The binder covers a mostly greasy surface on its target, a KilA-N domain-containing protein from Gammaproteobacteria. Aromatic and aliphatic side chains from several helices form the floor, and a loop-rich edge adds polar and charged groups.

Target sequence: MSNNQTLTIADIAIKTDAEGRYCLNDLQRAATVGRNPRTVELHEFMRRPETQELVAELENTGNTRIKPVETKRGRNGGTFVAKELVYAYAMWISPAFHLKVIRA

Starting binder sequence: ENMEEFTEEFMRFVEEIERVRERNGGRLSSSERRRFLRQFRRFVRRFKRLMKRESDEDLRFAAFALLAIAIVLINDGANQ

A model of the two together, with the target as the first chain:
């Protein structure tokens, strides 16, 4: 893994890639901490129309050479997402946090 | 200590990271990064303890969301 710094939540290392994107699979594992991950499944998040609209907006306003979502195969693979999608994922799994953001 | 108190303290921590980054054009110096990572690791240890006791799923996910945001803020600031 090139130039990756290890960042850890709940003993789960969160992989990053050379483009500065974050492994959503690692985030999902950290969010569940040994519990059933189906309530926060990343593939359900990625299917949501709101997520797809955010991806499209990022593609339209960002660097068109760096995709906001990339799925990589292999042992250290996973779905790597831009930081904005990390925020969106966090807001999706926590309605209480989402409400705090709206009221701020 | 409970999850609500943890979340309030951690929210203030996230806000401090944002203020420091704003002063520095989105960046963190090496010493600032080390300081924030040390504080972050202490929050993660508290989070792990509270996760074992806290049965309220909404509170657990709210605390996780803040941890995820802090990771992005620290990592993105160091890589600028």
């Amino acid at each position: 893994m090139s130039n990756n710094q290890t960042l850890t939540i709940a003993d789960i290392a969160i992989k990053t890639d050379a483009e500065g994107r974050y492994c959503l699979n690692d985030l999902q594992r950290a969010a569940t901490v040994g519990r059933n991950p189906r309530t926060v499944e990343l593939h359900e998040f990625m299917r949501r129309p709101e997520t797809q609209e955010l991806v499209a907006e990022l593609e339209n306003t960002g660097n068109t050479r760096i995709k906001p979502v990339e799925t990589k195969r292999g042992r250290n693979g996973g779905t790597f997402v831009a930081k904005e999608l990390v925020y969106a994922y966090a807001m999706w799994i926590s309605p209480a946090f989402h409400l705090k953001v709206i009221r701020a | 200590e409970n999850m609500e108190e943890f979340t309030e303290e951690f929210m203030r921590f996230v806000e401090e990271i944002e203020r420091v980054r704003e002063r520095n054009g989105g960046r963190l110096s090496s010493s600032e990064r080390r300081r924030f990572l040390r504080q972050f690791r202490r929050f993660v240890r508290r989070f792990k303890r509270l996760m074992k006791r806290e049965s309220d799923e909404d509170l657990r996910f709210a605390a996780f969301a803040l941890l995820a945001i802090a990771i992005v803020l620290i990592n993105d600031g160091a890589n600028q």

On the target, Leu7 and Ile9 lie in an early loop with Asp11 nearby. Ala31 is on one helix, and Val86, Tyr87, Ala90, Ile93 and Phe97 line others. The binder is a small helical protein that uses its second and third helices here. Its Phe61, Phe64, Ile71 and Val72 meet the greasy floor, while Lys48 and Asp76 form salt bridges with the target's Asp11 and Lys83.

No measured affinities support what follows: structures and outcomes alike are computed predictions. Each step mutates the parent, meaning the best design so far, and is compared with it.

## Step 1: K48E and V72F

Q: The binder's Lys48 lies against the target's Ala10 and Asp11 and forms a salt bridge with Asp11. Its Val72 touches Tyr22, Lys83, Val86 and Tyr87. Tell me whether K48E with V72F leaves the binder predicted to bind the target better or worse than the parent.

A: Worse, by prediction, so the parent stays. The model gives no dependable placement for either new side chain. A likely factor is charge: Glu48 would be negative, like Asp11.

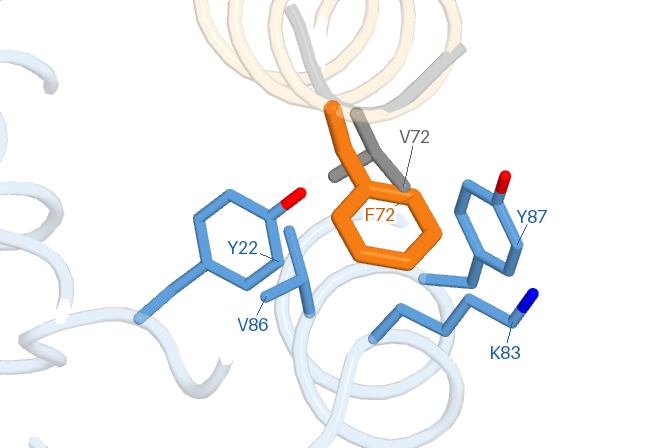
V72F laid onto the earlier design's pose, near target Tyr22, Lys83, Val86 and Tyr87; old side chain gray, new one orange, target residues blue. Each close-up shows one of several predicted models, with close polar atoms joined by dashes; the text goes by what most predictions agree on, which may be fewer bonds.

## Step 2: I71Q, V72I and L73R

Q: Ile71 touches the target's Leu7 and Ile9, Val72 keeps the contacts described above, and Leu73 only grazes Tyr87. Does combining I71Q, V72I and L73R make the modelled binder–target association less stable?

A: Yes, it is predicted to become less stable, and the parent is kept. Again the new side chains cannot be placed reliably. Polar Gln71 is probably a poor match for greasy Leu7 and Ile9, though the three mutations are not separated.

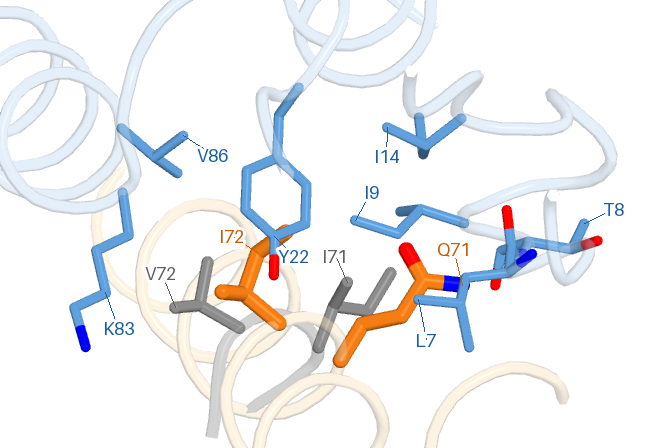
V72I and I71Q laid onto the earlier design's pose, with target Leu7, Thr8, Ile9, Ile14, Tyr22, Lys83 and Val86.

## Step 3: D58I and V72N

Q: Asp58 grazes the target's Ser94, and Val72 still sits among Tyr22, Lys83, Val86 and Tyr87. I wonder if you could help me understand the effect of D58I with V72N on how well the binder is predicted to recognise the target.

A: Recognition is predicted to suffer, so the parent is unchanged. Neither new side chain has a trustworthy position. Asn72 is polar, which may suit Val86 and its aromatic neighbours less well than valine does.

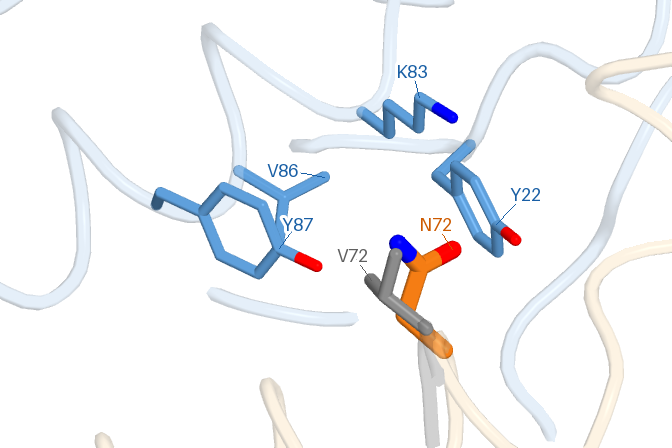
V72N laid onto the earlier design's pose, with target Tyr22, Lys83, Val86 and Tyr87.

## Step 4: E15M and V44Q

Q: Glu15, on the first helix, has no steady contact with the target. Val44, on the second, just brushes Thr8 and Ala10. Could E15M with V44Q give the binder a tighter predicted hold on the target?

A: Yes, a much tighter predicted hold, and this design becomes the parent. Met15 still makes no steady contact. Gln44 hydrogen-bonds to Thr8 and to the backbone of Thr8 and Ala10, so a polar side chain probably suits this exposed backbone. The pair is not tested separately.

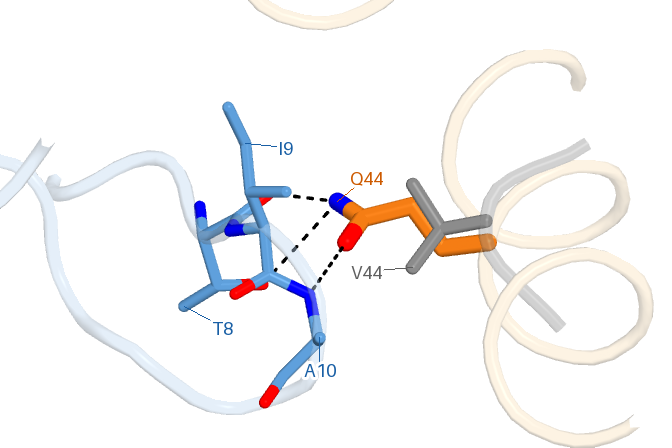
V44Q beside target Thr8, Ile9 and Ala10.

## Step 5: F61K and F64A

Q: Phe61 lies against the target's Arg38, Val40 and Ile93. Phe64 fills a pocket of Ile9, Leu27, Ala30, Ala31 and Ile93. Does F61K with F64A reduce predicted binding to the target?

A: Yes, it is predicted to reduce it, and the parent stays. Lys61 gains hydrogen bonds to Thr39 and to the backbone of Ile93, but Ala64 touches only Ala31. The lost greasy bulk at position 64 is a plausible cause.

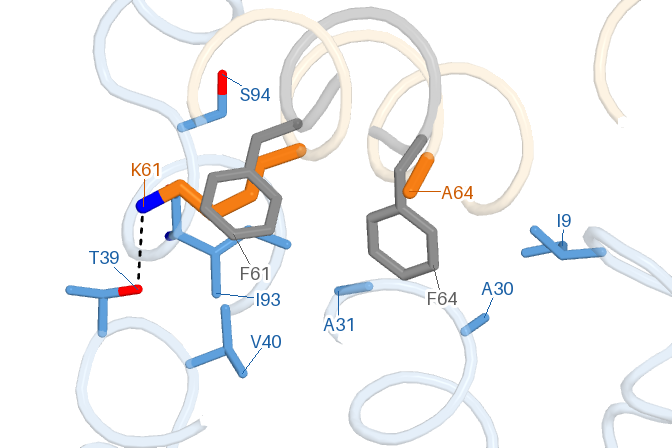
F61K and F64A, with target Ile9, Ala30, Ala31, Thr39, Val40, Ile93 and Ser94.

## Step 6: L37F and Q80M

Q: Leu37 touches the target's Leu7, and Gln80, near the binder's end, grazes Lys83. Tell me whether L37F with Q80M leaves the binder predicted to bind the target better or worse than the parent.

A: Better, by prediction, and the pair is carried forward. Phe37 reaches Gln5 as well as Leu7, while Met80 has no steady contact. The larger aromatic ring probably covers more of this strip, though Q80M arrives with it.

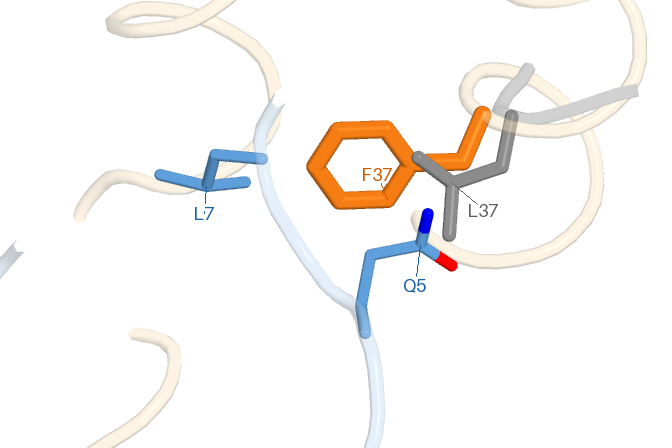
L37F beside target Gln5 and Leu7.

## Step 7: K48V, F61K and N75Q

Q: Lys48 holds its salt bridge with the target's Asp11, Phe61 lies against Pro37 and Val40, and Asn75 touches Leu7 and hydrogen-bonds to Tyr22. Does making K48V, F61K and N75Q together render the modelled association less stable?

A: Yes, it is predicted to be less stable, so the parent remains. Val48 keeps only Ala10, Lys61 bonds to Thr39 and touches Ile93, and Gln75 touches Tyr22 without the hydrogen bond. Losing the charge pairing with Asp11 may contribute.

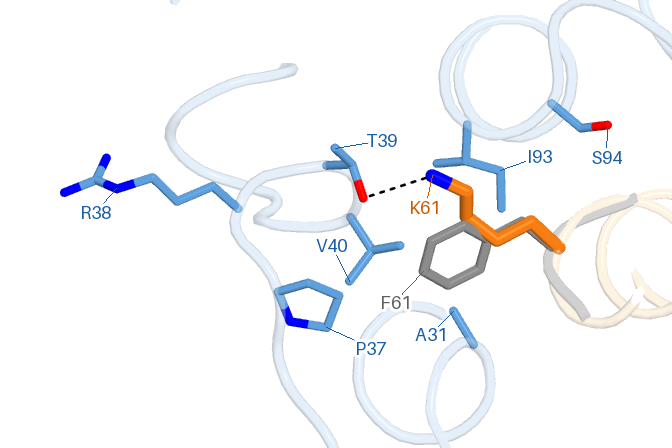
F61K, with target Ala31, Pro37, Arg38, Thr39, Val40, Ile93 and Ser94.

## Step 8: F61A, F64L and N79S

Q: Phe61 and Phe64 cover greasy parts of the target, and Asn79 hydrogen-bonds to the backbone of Ala18. I wonder if you could help me understand the effect of F61A, F64L and N79S on how well the binder is predicted to recognise the target.

A: Recognition is predicted to suffer badly, and the parent is kept. Ala61 merely grazes Ile93 and Ser94, Leu64 keeps just Ala30 and Ala31, and Ser79 has no steady contact. Lost aromatic bulk is a likely factor, but the shares cannot be divided.

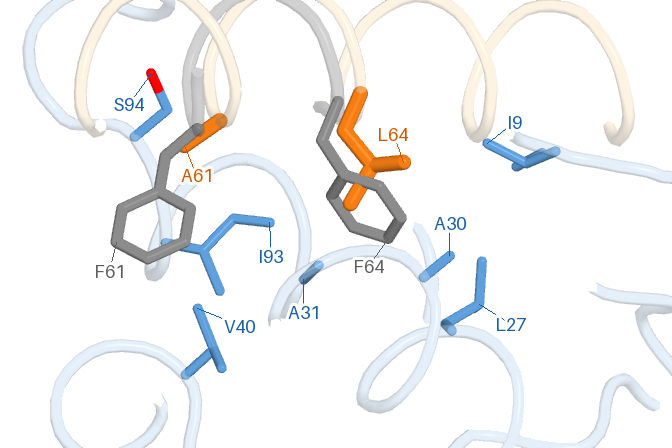
F64L and F61A, with target Ile9, Leu27, Ala30, Ala31, Val40, Ile93 and Ser94.

## Step 9: E18M, K48V and R60I

Q: Glu18 makes no steady contact, Lys48 pairs with the target's Asp11, and Arg60 lies against Arg35, a residue of like charge. Could E18M, K48V and R60I together give the binder a tighter predicted hold on the target?

A: No, a much looser predicted hold, so the parent stands. Val48 touches Ala10 but no longer Asp11, Ile60 still touches Arg35, and Met18 touches nothing steadily. The missing salt bridge may matter; the contacts do not explain the full size of the drop.

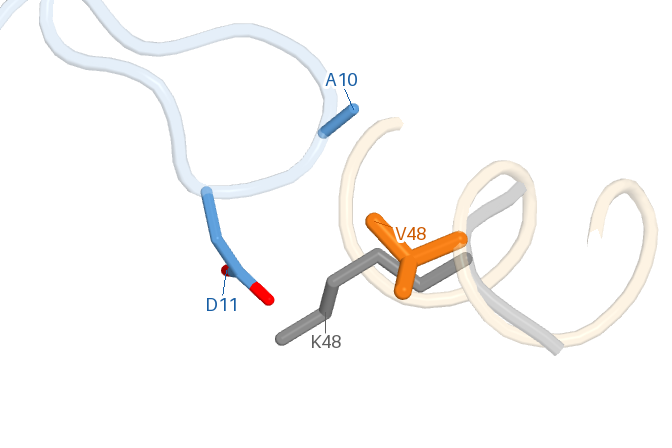
K48V beside target Ala10 and Asp11.

## Step 10: F61W and L66K

Q: Phe61 lies against the target's Pro37 and Val40, and Leu66 against Phe97. Does F61W with L66K reduce predicted binding to the target?

A: Yes, it is predicted to reduce it, and the parent stays. Trp61 shifts to Ala31 and Ile93, while Lys66 still touches Phe97. A charged side chain is probably less at ease than leucine on this greasy patch, though either mutation could be responsible.

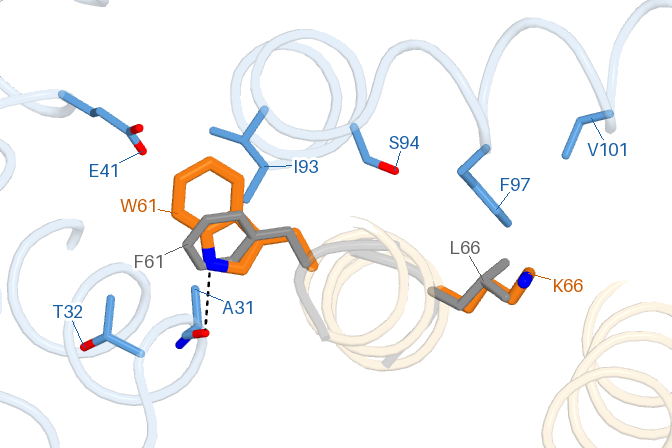
F61W and L66K, with target Ala31, Thr32, Glu41, Ile93, Ser94, Phe97 and Val101.

## Step 11: E18Y and A62H

Q: Glu18 has no steady contact, and Ala62 only grazes the target's Ser94. Tell me whether E18Y with A62H leaves the binder predicted to bind the target better or worse than the parent.

A: Neither; predicted binding looks about equal, and the parent is retained. His62 now touches Ala96, Phe97 and Lys100, while Tyr18 still has no steady contact. The contacts do not show why the added reach brings no gain.

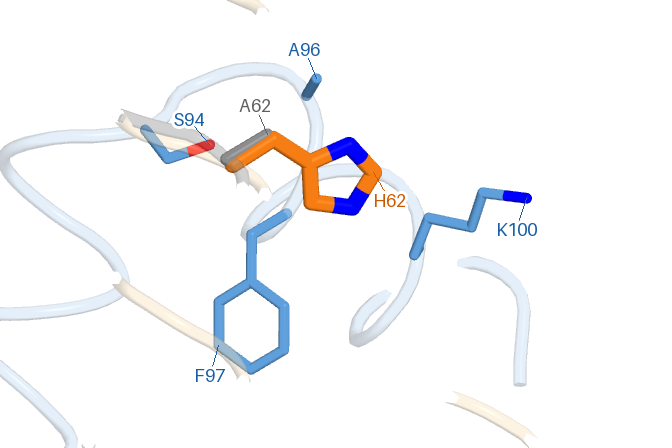
A62H, with target Ser94, Ala96, Phe97 and Lys100.

## Step 12: K48M, E54D and F61Y

Q: Lys48 pairs with the target's Asp11, Glu54 grazes Arg35, and Phe61 lies against Pro37 and Val40. Does the trio K48M, E54D and F61Y make the modelled association less stable?

A: Yes, it is predicted to become less stable, so the parent is unchanged. Tyr61 touches Arg35, Val40, Ile93 and Ser94, but Met48 keeps only Ala10 and Asp54 has no steady contact. Methionine's lack of charge at position 48 is a plausible cost.

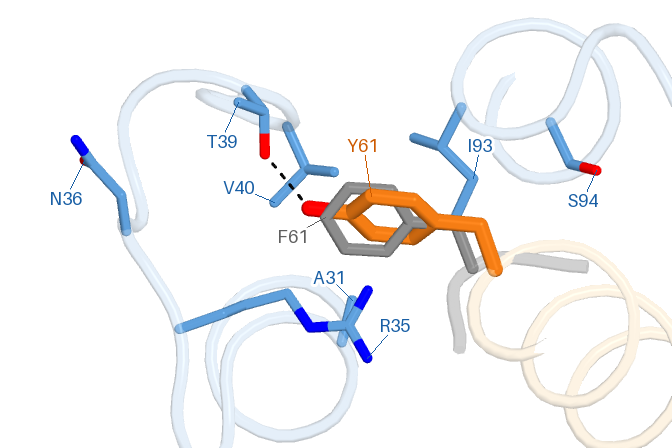
F61Y, with target Ala31, Arg35, Asn36, Thr39, Val40, Ile93 and Ser94.

## Step 13: E18M, I71Y and N75Q

Q: Glu18 is without steady contact, Ile71 touches the target's Leu7, Thr8 and Ile9, and Asn75 touches Leu7 and hydrogen-bonds to Tyr22. I wonder if you could help me understand the effect of E18M, I71Y and N75Q on how well the binder is predicted to recognise the target.

A: Recognition is predicted to suffer badly, and the parent stays. No new side chain is placed dependably. Tyr71 is bulkier and more polar than isoleucine, which may fit this spot poorly, but the combination hides the cause.

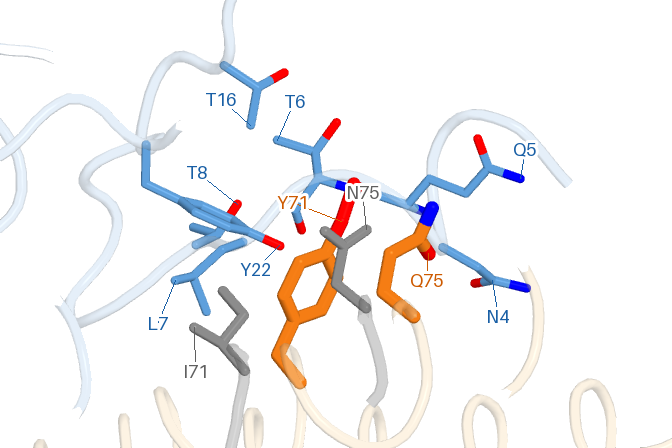
I71Y and N75Q, with target Asn4, Gln5, Thr6, Leu7, Thr8, Thr16 and Tyr22.

## Step 14: S55R, A62Q and N75Q

Q: Ser55 grazes the target's Arg35, Ala62 grazes Ser94, and Asn75 touches Leu7 and hydrogen-bonds to Tyr22. Could S55R, A62Q and N75Q give the binder a tighter predicted hold on the target?

A: Yes, a tighter predicted hold, and all three are carried forward. Gln62 now touches Ala96, and Gln75 touches Leu7 and Tyr22 without the earlier hydrogen bond. Arg55 has no steady contact. The longer Gln62 may help by reaching further, but no mutation is isolated.

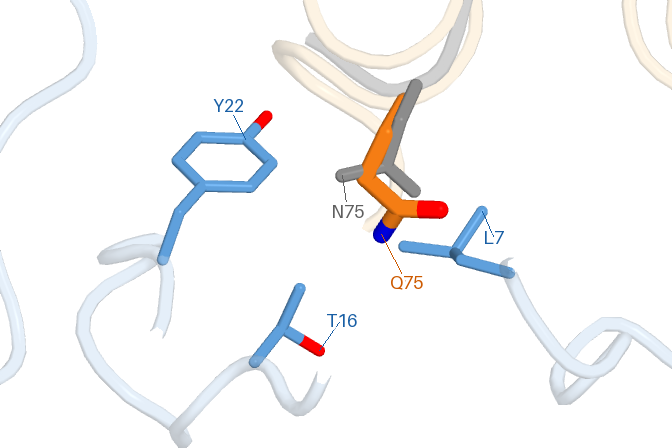
N75Q, with target Leu7, Thr16 and Tyr22.

## Step 15: F61K and A68I

Q: Phe61 lies against the target's Pro37, Val40 and Ile93, and Ala68 grazes Ile9, Leu27 and Val86. Does F61K with A68I reduce predicted binding to the target?

A: Yes, it is predicted to reduce it, and the parent stays. Lys61 hydrogen-bonds to Thr39 and touches Ile93, while Ile68 gains Leu27 and Tyr89. The bulkier Ile68 may crowd a tight spot, though the contacts do not settle it.

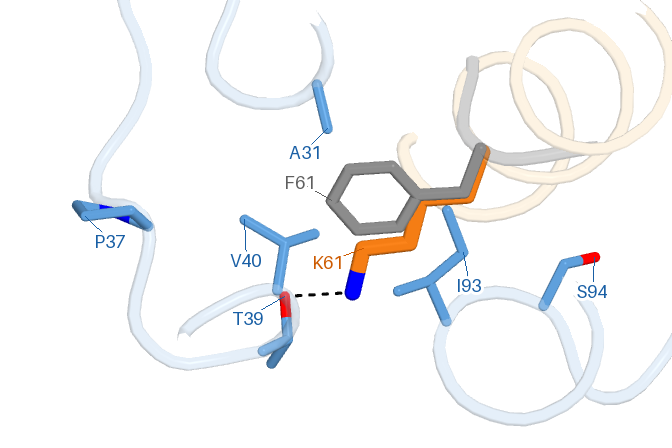
F61K, with target Ala31, Pro37, Thr39, Val40, Ile93 and Ser94.

## Step 16: M51L, F61K and A65S

Q: Met51 touches the target's Val33, Phe61 touches Pro37, Val40 and Ile93, and Ala65 nestles against Ala90 and Phe97. Tell me whether M51L, F61K and A65S leave the binder predicted to bind the target better or worse than the parent.

A: Better, by prediction, and the trio joins the parent. Leu51 only grazes Ala10. Lys61 bonds to Thr39 and touches Ile93, and Ser65 keeps its neighbours while hydrogen-bonding to the backbone of Ala90. That small polar addition may help, but the credit stays shared.

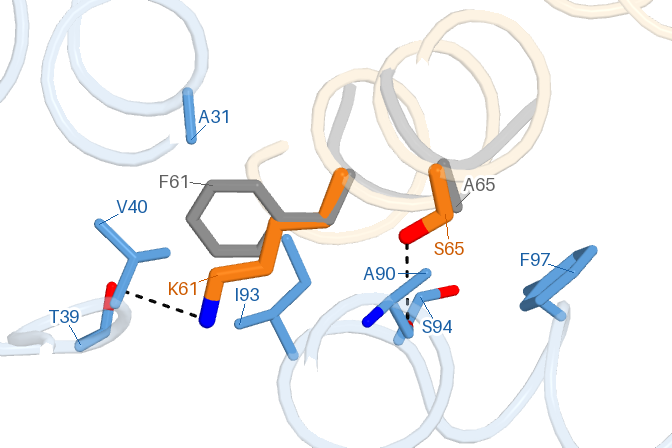
F61K and A65S, with target Ala31, Thr39, Val40, Ala90, Ile93, Ser94 and Phe97.

## Step 17: F37W and L51N

Q: Phe37 touches the target's Gln5 and Leu7, and Leu51 grazes Ala10. Does F37W with L51N make the modelled association less stable?

A: Yes, it is predicted to become less stable, so the parent is kept. Trp37 touches the same two residues and Asn51 grazes Arg35, but the binder's Phe40 and Phe47 lose Leu7 and Ile9. The larger tryptophan may disturb its neighbours.

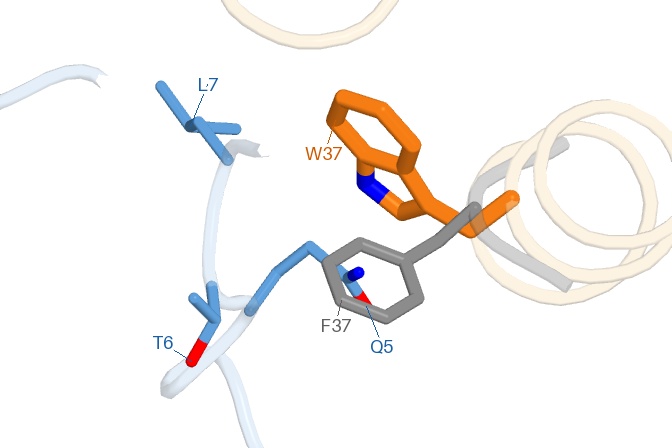
F37W, with target Gln5, Thr6 and Leu7.

## Step 18: R55Y, K61F and I69V

Q: Arg55 grazes the target's Arg35, Lys61 hydrogen-bonds to Thr39 and touches Ile93, and Ile69 touches Tyr87, Ala90 and Phe97. I wonder if you could help me understand the effect of R55Y, K61F and I69V on how well the binder is predicted to recognise the target.

A: Recognition is predicted to be essentially the same, and the parent remains. Tyr55 lies against Arg35, Phe61 touches Pro37, Val40 and Ile93, and Val69 loses Ala90. Greasy contact may offset the lost hydrogen bond at position 61.

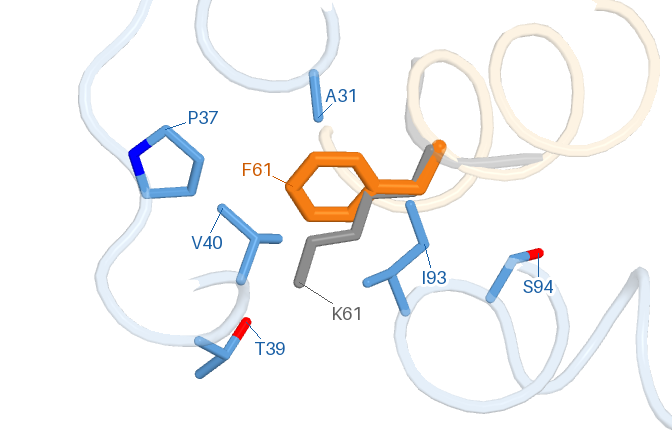
K61F, with target Ala31, Pro37, Thr39, Val40, Ile93 and Ser94.

## Step 19: I71W and N79F

Q: Ile71 touches the target's Leu7, Ile9, Ile14 and Tyr22, and Asn79 hydrogen-bonds to the backbone of Asp17. Could I71W with N79F give the binder a tighter predicted hold on the target?

A: No, a much looser predicted hold, and the parent stays. Trp71 touches Gln5, Thr6 and Leu7 but leaves Ile9, Ile14 and Tyr22, and Phe79 has no steady contact. Tryptophan is probably too large for isoleucine's place, and the lost hydrogen bond may add to the cost.

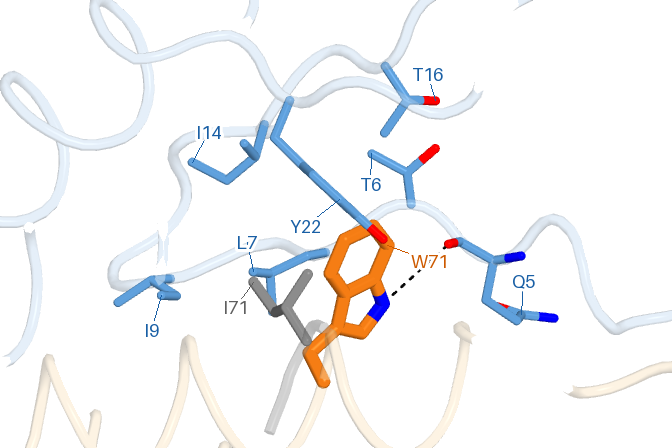
I71W, with target Gln5, Thr6, Leu7, Ile9, Ile14, Thr16 and Tyr22.

## The best design and what the target wants

The best design is the parent set at step 16, predicted to bind far better than the start.

Final binder sequence: ENMEEFTEEFMRFVMEIERVRERNGGRLSSSERRRFFRQFRRFQRRFKRLLKRERDEDLRKQAFSLLAIAIVLIQDGANM

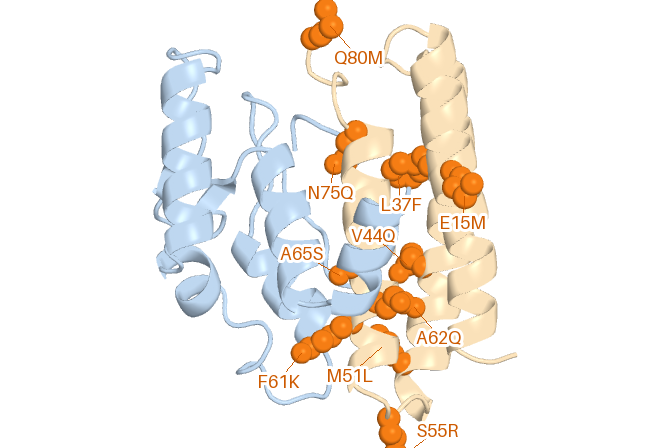
The whole final complex, with the target pale blue, the binder pale orange, and side chains that differ from the start as orange spheres.

The predictions favor a greasy core on the binder's third helix. Phe64 fills the pocket around the target's Ile9, Leu27 and Ile93, and both smaller replacements appear in weaker designs. Ile71 and Val72 also look best left alone: polar and larger aromatic substitutes accompany losses at 71, as do asparagine, isoleucine and phenylalanine at 72. Leu66 is better kept greasy against Phe97, with the caution that its one replacement came with another mutation.

Around this core, the predictions favor selected polar contacts. Lys48 suits Asp11, and every replacement tried there, whether negative or uncharged, belongs to a weaker set. Gln44 suits the backbone near Thr8 and Ala10, and Asn79 seems worth keeping for its hydrogen bond. Phe37 suits Gln5 and Leu7, while tryptophan there brings no predicted gain.

Some positions depend on their companions. At 61, lysine appears in both weaker and stronger sets, and phenylalanine can look equal to it; alanine, tryptophan and tyrosine appear only in weaker ones. Gln75 is similarly mixed. At 62, glutamine appears in a stronger set and histidine in an equal one. What to avoid, then, is shrinking Phe64, forcing bulk or polarity into positions 71 and 72, or giving up Lys48's charge. Since most mutations came in groups, these remain predicted preferences, not proven rules.